Researcher: A tyrosine stands out at this site, in a proline-rich loop that follows a strand and lies near a helix. The target is the Type I restriction enzyme R protein N-terminal domain-containing protein from Tuber borchii, possibly just one domain of it.

Target sequence: MPLLETIYEEFEFANDMQEIQASQLYQPYYVLLSHLFPPEEGYIVVPHYNPPIPSRSVEFKNIYTVKHNEADVLFFLQVKSSEDLSNISSRQEADLQMQEKFRHITAAVRIGMLYGVCAMGTKICIYRLHVKTRLLSRSLELVTNTAPVVDCWNIDILTPEGQGKLCKIAQHTKEMSTQIRQSCLISD

Starting minibinder, 68 residues: MEISKEFKEFLDYIKFLESLIKNGVPKKQFKIIAKEFEKQLNDFKDYPGYDYVKEELKKLKKIFKKKQ

Folding the sequences together gives this model.
């Protein structure tokens, strides 16, 4: 199903701009994630920001995590400027940051499959981690070719296809979360 | 008070929190988000402008409480 018109309105400015700063996307992506993971169902969208400090490692910028009742991490999304999309080295660096984030966050994850998204403007790359095997993939489709990782920002959230893919991974995430919670109640 | 890239980024985040209040973020959700931002901000106590950003966050919390 397509996203609500309110969500399209939040991203309307992006249709007419060549360059979109990450800070302009904070509210639109918060609204999008809150639609996909409603607070009425117990989900919490938590925006994170750690500015650089010379004496500290800065691992995360403009990242949202999705939790259920402040417990398990279920999903995360990183937002970057649309300018990064046109720069191969920026896409390579974003991919390395996503791999590092998956390594850091796995300990807080109880579901079997963790989705993470990296957005550059409205273009996204969807990652999927199989938690037990630690196998990380960058496509929901079976991809047997050798397409470079830098070409994986090929999904546009402003299209029905892109929105459909986001809805599907959000629904799968919520199903896994529900199953874990129900299993815990029975096992106790 | 010095204006730096890091300080501007904190101010952009304050503006984002302000927009959440304007758009009617649920009370439970706002409390969690504000707590997380305070946690992140406390990691930067030696940062020039920490006191200013902390005071801006206090102002937002007061505005939110008045709106209930």
């Amino acid at each position: 199903m397509p996203l609500l018109e309110t969500i399209y309105e939040e991203f309307e400015f992006a249709n007419d701009m060549q360059e979109i700063q990450a800070s302009q996307l904070y509210q639109p992506y918060y609204v999008l994630l809150s639609h996909l993971f409603p607070p009425e169902e117990g989900y919490i969208v938590v925006p994170h920001y750690n500015p650089p400090i010379p004496s500290r490692s800065v691992e995360f910028k403009n990242i949202y995590t999705v939790k259920h009742n402040e417990a398990d991490v279920l999903f995360f999304l990183q937002v970057k400027s649309s300018e990064d999309l046109s720069n191969i080295s920026s896409r390579q660096e974003a991919d390395l940051q996503m791999q590092e984030k998956f390594r850091h966050i796995t300990a807080a994850v109880r579901i079997g499959m963790l989705y993470g998204v990296c957005a550059m403007g409205t273009k996204i790359c969807i990652y999927r981690l199989h938690v037990k095997t630690r196998l990380l993939s960058r496509s929901l489709e079976l991809v047997t070719n050798t397409a470079p990782v830098v070409d994986c920002w090929n999904i546009d959230i402003l299209t029905p296809e892109g929105q459909g893919k986001l809805c599907k991974i959000a629904q799968h995430t919520k199903e896994m979360s529900t199953q874990i919670r129900q299993s815990c109640l029975i096992s106790d | 008070m010095e204006i730096s890239k890091e300080f501007k980024e904190f101010l952009d985040y304050i503006k984002f929190l302000e927009s959440l209040i304007k758009n009617g973020v649920p009370k439970k959700q706002f409390k969690i988000i504000a707590k997380e931002f305070e946690k992140q901000l406390n990691d930067f106590k030696d940062y020039p402008g920490y006191d200013y950003v902390k005071e801006e966050l206090k102002k937002l919390k007061k505005i939110f409480k008045k709106k209930q």

How do they meet?

Modeller: The structures and all effects on binding are model predictions, untested by any assay. The binder's first helix lies against the target's helix and that tyrosine, Tyr49. Its second follows the target's strand from Ile44 into the loop. Each mutant is compared with the baseline, the best design so far.

Researcher: What do p.Glu9Tyr and p.Gln40Ser do together?

Modeller: The mutant ranks about the same, so neither edit stays. In the first helix, Glu9 hydrogen-bonds to target Tyr49, whereas Tyr9 rests on Pro51 and Pro52. In the second, Ser40 trades Gln40's contacts with target His48 and Tyr49 for a hydrogen bond to Asn50. Gains and losses may cancel.

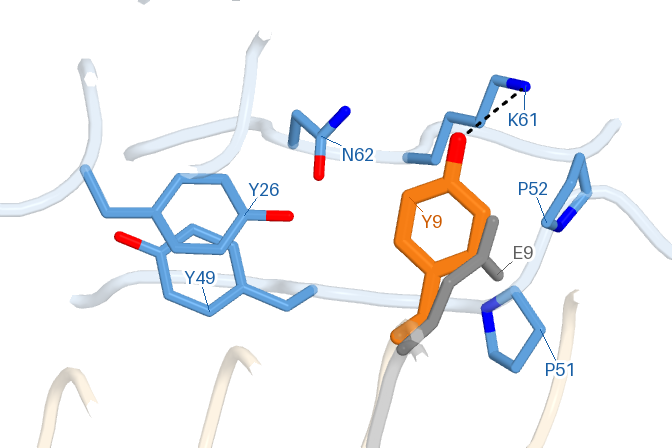
The p.Glu9Tyr edit near Tyr49, Pro51 and Pro52, with the old side chain gray, the new one orange and target residues blue. Here and below, any dashes link polar atoms that lie close in one sampled model; the text counts only contacts that most of the models share.

Researcher: And p.Glu9Gly?

Modeller: It is a better predicted binder and becomes the baseline. Gly9 gives up the hydrogen bond and only grazes target Tyr49, while binder Tyr13 gains contact with target Tyr26. An exposed hydrogen bond competes with water, so this one may have been worth little.

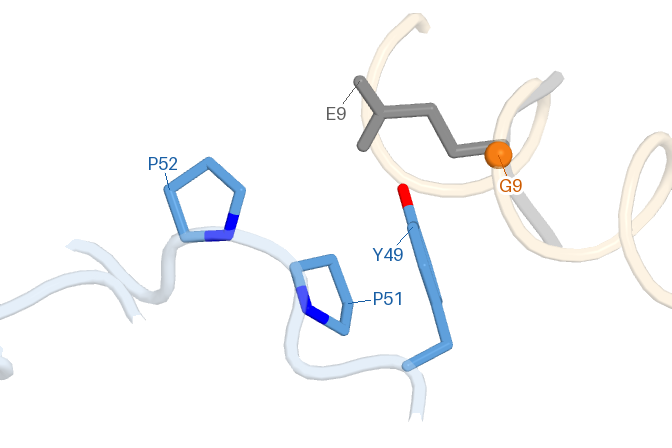
The p.Glu9Gly edit beside target Tyr49, Pro51 and Pro52.

Researcher: What about p.Ile32Val, in the second helix?

Modeller: Predicted binding is weaker. Valine still meets target Ile44 and Glu70, but binder Tyr13 loses Tyr26. With one carbon fewer, it perhaps fits the strand less snugly in this design.

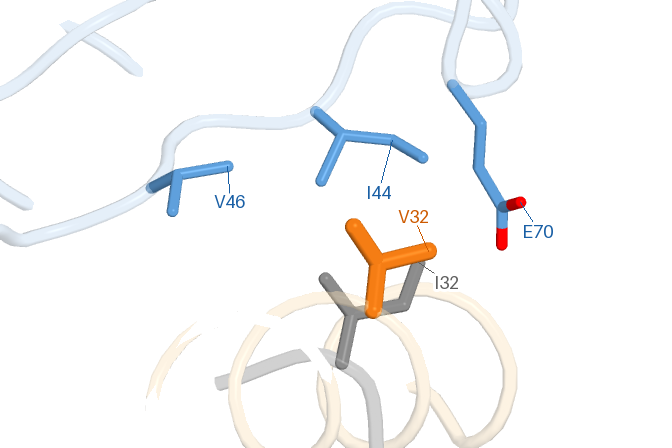
The p.Ile32Val edit with target Ile44, Val46 and Glu70.

Researcher: Does p.Phe10Tyr change anything?

Modeller: The ranking holds about level, and Phe10 stays. Either ring lies against target Tyr49 and Pro51, so the hydroxyl seems to add little. Elsewhere, binder Glu36 gains a salt bridge to target Lys67, while binder Tyr13 loses Tyr26.

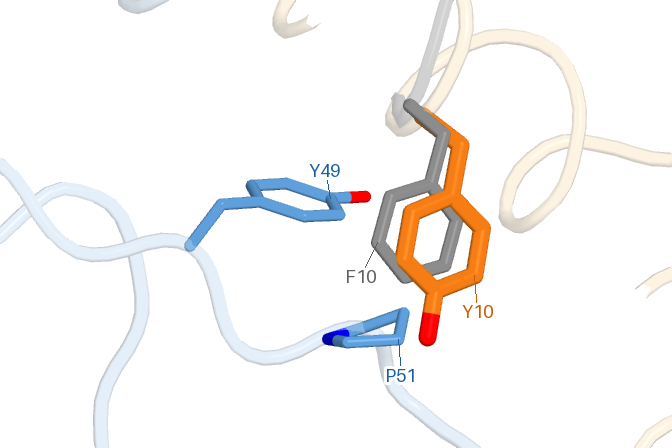
The p.Phe10Tyr edit against target Tyr49 and Pro51.

Researcher: How does p.Glu36Ile fare with p.Phe44Leu?

Modeller: The pair is inferior by the score. Ile36 keeps target Val46 but loses the glutamate's packing and hydrogen bond with His48. Leu44 touches target Pro51 and Ile53, as the phenylalanine does. The lost histidine contact is a plausible cause, though the edits aren't separated.

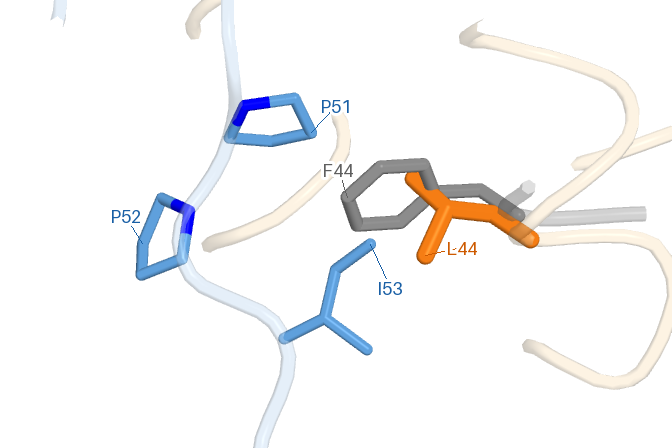
The p.Phe44Leu edit by target Pro51, Pro52 and Ile53.

Researcher: Suppose p.Ile32Phe, p.Ile33Val, p.Glu36Phe and p.Phe44Trp come together?

Modeller: That mutant ranks far worse, and its placement is too uncertain to read contacts from. In the baseline, these residues cover the target from Ile44 through Pro47 to Ile53. Three larger aromatic side chains may crowd that face, but no single edit can be blamed.

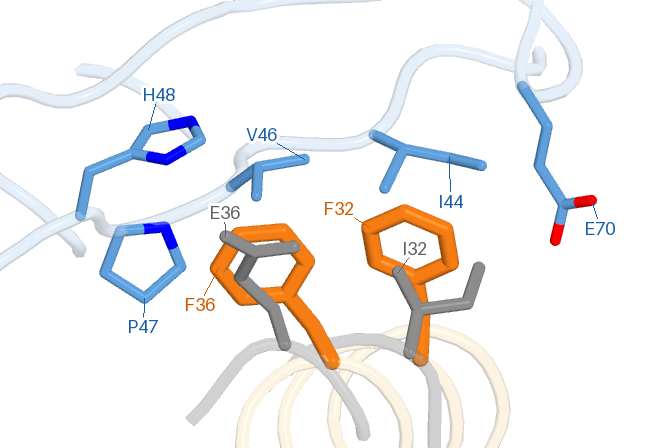
The p.Ile32Phe and p.Glu36Phe edits with target Ile44, Val46, Pro47, His48 and Glu70.

Researcher: Back in the first helix, what does p.Tyr13His do?

Modeller: Predicted binding is essentially unchanged, so the baseline stands. Histidine keeps target Tyr26 and Tyr49, but loses Pro47, His48 and a hydrogen bond to the His48 backbone. Binder Phe16 picks up target Tyr64. The tyrosine's hydrogen bond therefore looks dispensable.

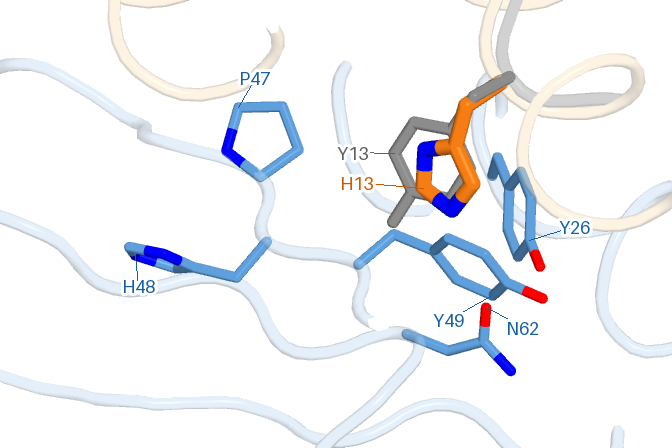
The p.Tyr13His edit among target Tyr26, Pro47, His48 and Tyr49.

Researcher: And p.Gln40His, facing the loop?

Modeller: It brings a predicted gain and is carried forward. Gln40 hydrogen-bonds to target His48 and the Tyr49 backbone. His40 instead packs against Tyr49 and Asn50 and hydrogen-bonds to the latter, while binder Ile32 gains target Val46. A ring with polar nitrogens may suit this partly aromatic, partly polar spot.

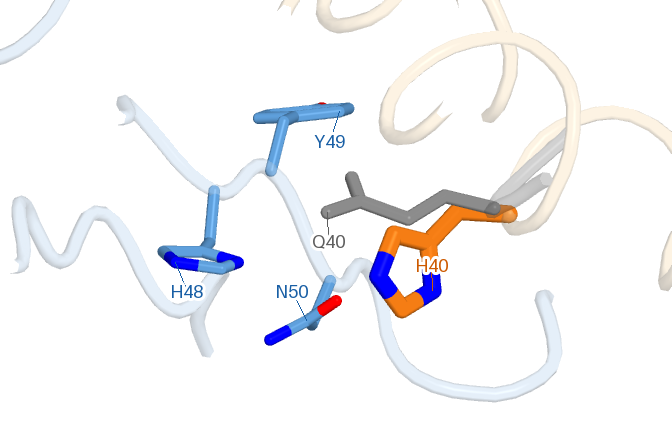
The p.Gln40His edit beside target His48, Tyr49 and Asn50.

Researcher: What happens with p.Phe44Asn?

Modeller: There is a large predicted loss. Phe44 covers target Pro51, Ile53 and Pro54, whereas asparagine only brushes the first two. Those nonpolar side chains offer an amide no hydrogen-bond partner, so the patch probably needs a hydrophobic cover.

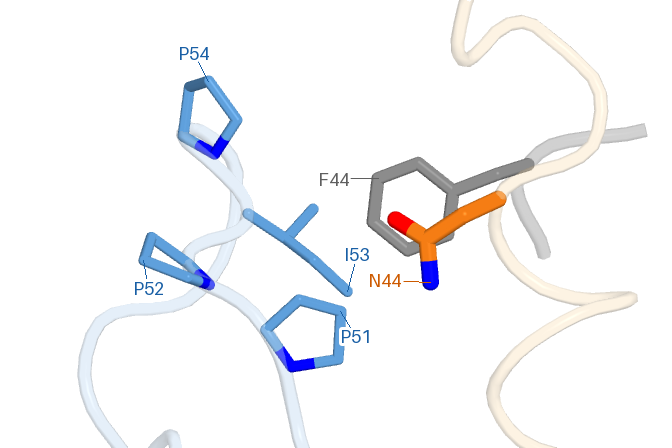
The p.Phe44Asn edit by target Pro51, Pro52, Ile53 and Pro54.

Researcher: How about p.Glu36Leu?

Modeller: It is a poorer predicted binder. Glutamate lies across target Val46 and His48, and leucine keeps only His48, though binder His40 gains a hydrogen bond to the Tyr49 backbone. Every mutant with a nonpolar residue here has fallen back, suggesting that a flexible, charged side chain fits better.

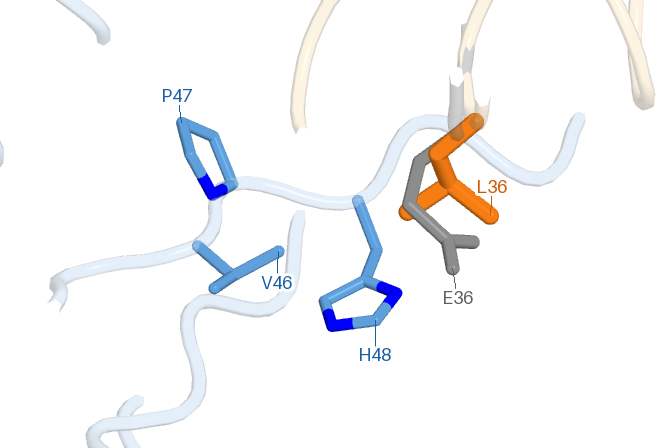
The p.Glu36Leu edit over target Val46, Pro47 and His48.

Researcher: And p.Lys28Phe, early in the second helix?

Modeller: It ranks worse. Lys28 only skims target Ile44, Asn69 and Glu70. Phenylalanine settles onto Ile44, but binder His40 loses its packing on Tyr49. Perhaps a positive charge suits this partly polar rim, with Glu70 nearby.

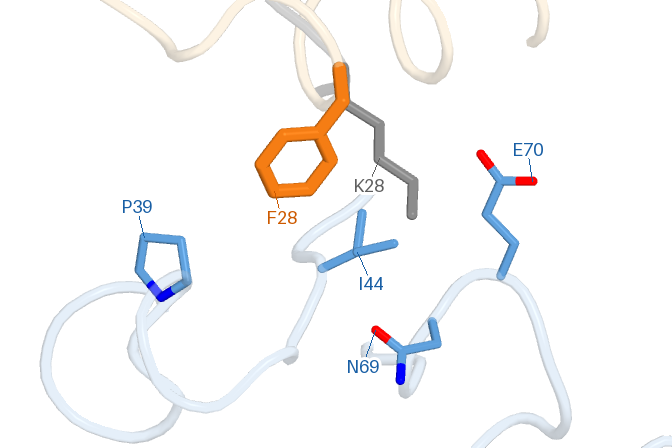
The p.Lys28Phe edit near target Pro39, Ile44, Asn69 and Glu70.

Researcher: What comes of combining p.Ile32Val, p.Ile33Phe, p.His40Ser and p.Phe44Val?

Modeller: The mutant is superior by the score, and all four edits enter the baseline. Phe33 keeps target Tyr30 and Pro47 and adds Tyr64. Val32 holds Ile44 and Val46 but leaves Glu70. Ser40 swaps the histidine's contacts for a hydrogen bond to the Tyr49 backbone, and Val44 retains only Ile53. One larger residue beside three smaller ones may reseat the helix. No edit can take the credit, and since Val32 alone was unfavorable earlier, context seems to matter.

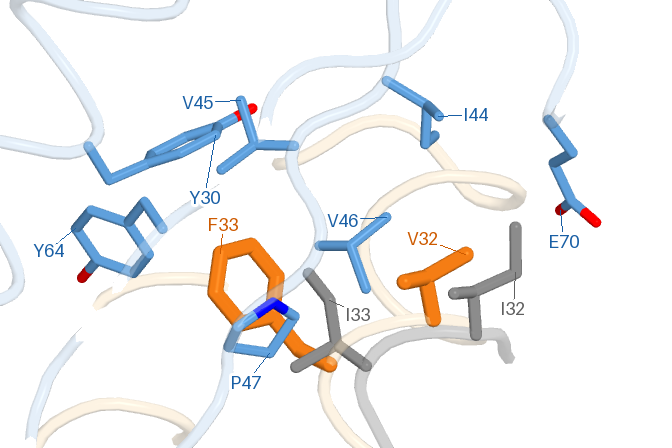
The p.Ile32Val and p.Ile33Phe edits with target Tyr30, Ile44, Val46, Pro47, Tyr64 and Glu70.

Researcher: What about p.Tyr13Leu with p.Phe33Ile?

Modeller: Predicted binding is stronger, and this becomes the baseline. Leu13 keeps the tyrosine's contacts with target Tyr26 and Tyr49 and adds Pro47 and His48. Ile33, the starting residue again, leaves Tyr30 and Tyr64 and sits on Val46 and Pro47. The binder shifts, with its Phe16 gaining target Ser23 and Pro47, and its Asp12 moving from Ser23 to Ala22. The smaller side chains may nest better around Pro47, but their contributions can't be separated.

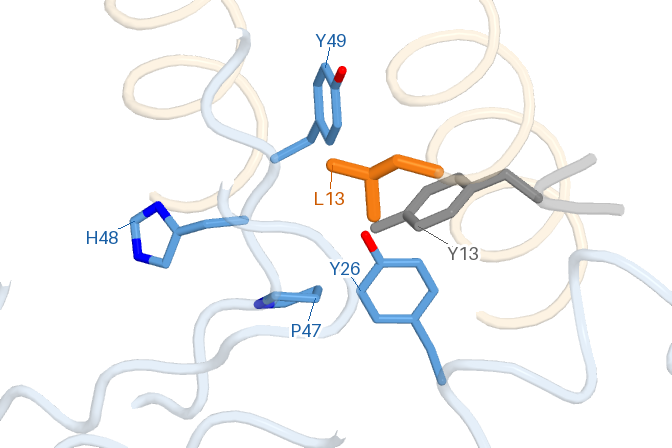
The p.Tyr13Leu edit among target Tyr26, Pro47, His48 and Tyr49.

Researcher: How does p.Phe10Pro do?

Modeller: It is a far poorer predicted binder. Proline still touches target Tyr49 and Pro51, but the binder moves and its Leu13 loses Pro47 and His48. Proline lacks the backbone hydrogen a helix uses for bonding, so it may distort the first helix as well as removing a broad ring.

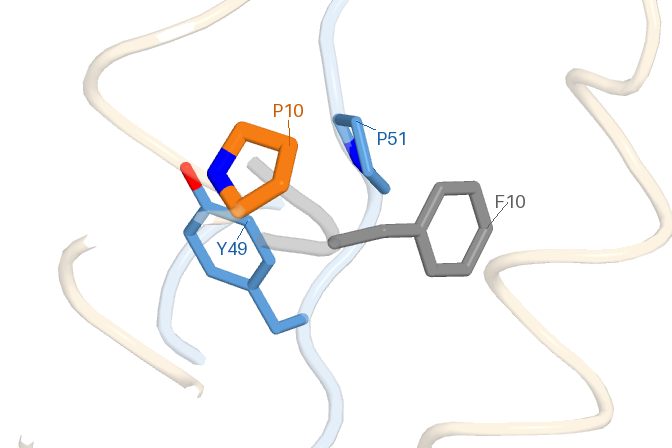
The p.Phe10Pro edit against target Tyr49 and Pro51.

Researcher: And p.Lys28Arg?

Modeller: The two rank about equally, so lysine stays. Arginine keeps the contact with target Ile44 and adds a hydrogen bond to the Gly42 backbone, to no evident benefit. Either long, positive side chain seems acceptable.

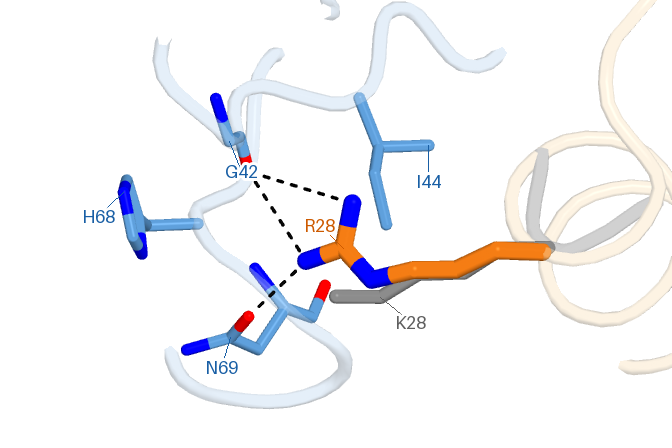
The p.Lys28Arg edit near target Gly42, Ile44, His68 and Asn69.

Researcher: What does p.Phe16Thr do in the first helix?

Modeller: It gives a predicted loss. Phe16 spans target Ser23, Tyr26, Gln27, Tyr30 and Pro47, while threonine reaches only Tyr26, which binder Leu13 now loses. A short polar residue probably cannot fill the space between the target's helix and strand.

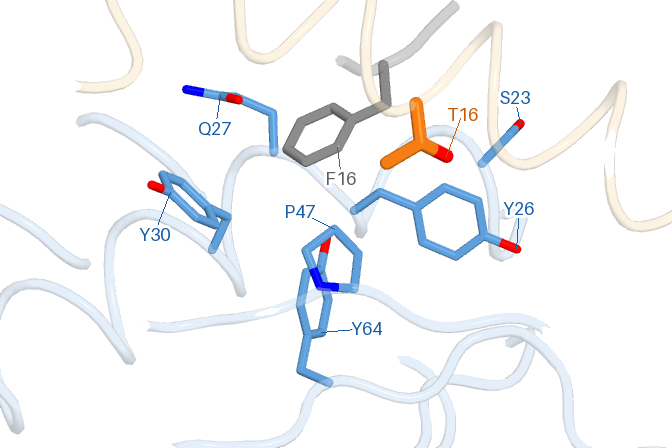
The p.Phe16Thr edit with target Ser23, Tyr26, Gln27, Tyr30, Pro47 and Tyr64.

Researcher: And p.Ile33Leu?

Modeller: Predicted binding hardly moves, and isoleucine is kept. Leucine holds target Val46 but loses Pro47. Binder Ser40 loses its hydrogen bond to the Tyr49 backbone, and binder Lys28 gains one to Asn69. Similar size and hydrophobicity may explain the tolerance.

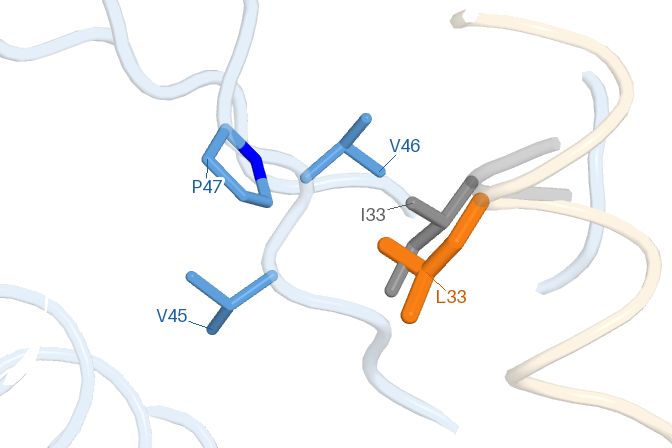
The p.Ile33Leu edit over target Val45, Val46 and Pro47.

Researcher: Which design comes out best overall?

Modeller: The baseline that introduced Leu13. It ranks far better than the start, with a confidently predicted interface, and carries p.Glu9Gly, p.Tyr13Leu, p.Ile32Val, p.Gln40Ser and p.Phe44Val.

Final sequence: MEISKEFKGFLDLIKFLESLIKNGVPKKQFKVIAKEFEKSLNDVKDYPGYDYVKEELKKLKKIFKKKQ

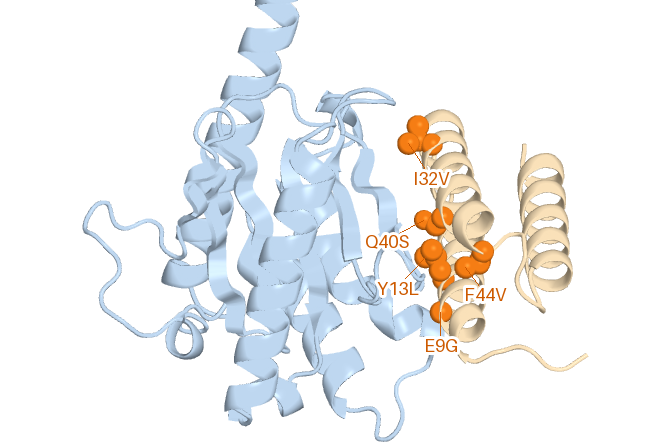
The final complex, with the target pale blue, the binder pale orange and side chains that differ from the start as orange spheres.

Researcher: So what does this target want from a binder?

Modeller: The predictions favor a hydrophobic center with polar edges. On the binder's first helix, that means an aromatic ring at 10 against target Tyr49 and Pro51, and Phe16 between target Tyr26, Tyr30 and Pro47. Leucine at 13 fits beside them when paired with Ile33, and position 9 needs no side chain.

On the second helix, they favor aliphatic residues at 32 and 33 over the target's strand, and a nonpolar residue at 44 on the Pro51 to Ile53 patch, with sizes judged together. Position 40 suits a hydrogen-bonding residue facing target Tyr49 and Asn50. Glu36 lies on target Val46 and His48 and, in the final model, pairs with Lys67. Position 28 takes lysine or arginine.

They disfavor proline at 10, small polar residues at 16 or 44, nonpolar replacements at 28 or 36, and several bulky aromatics added to the second helix at once.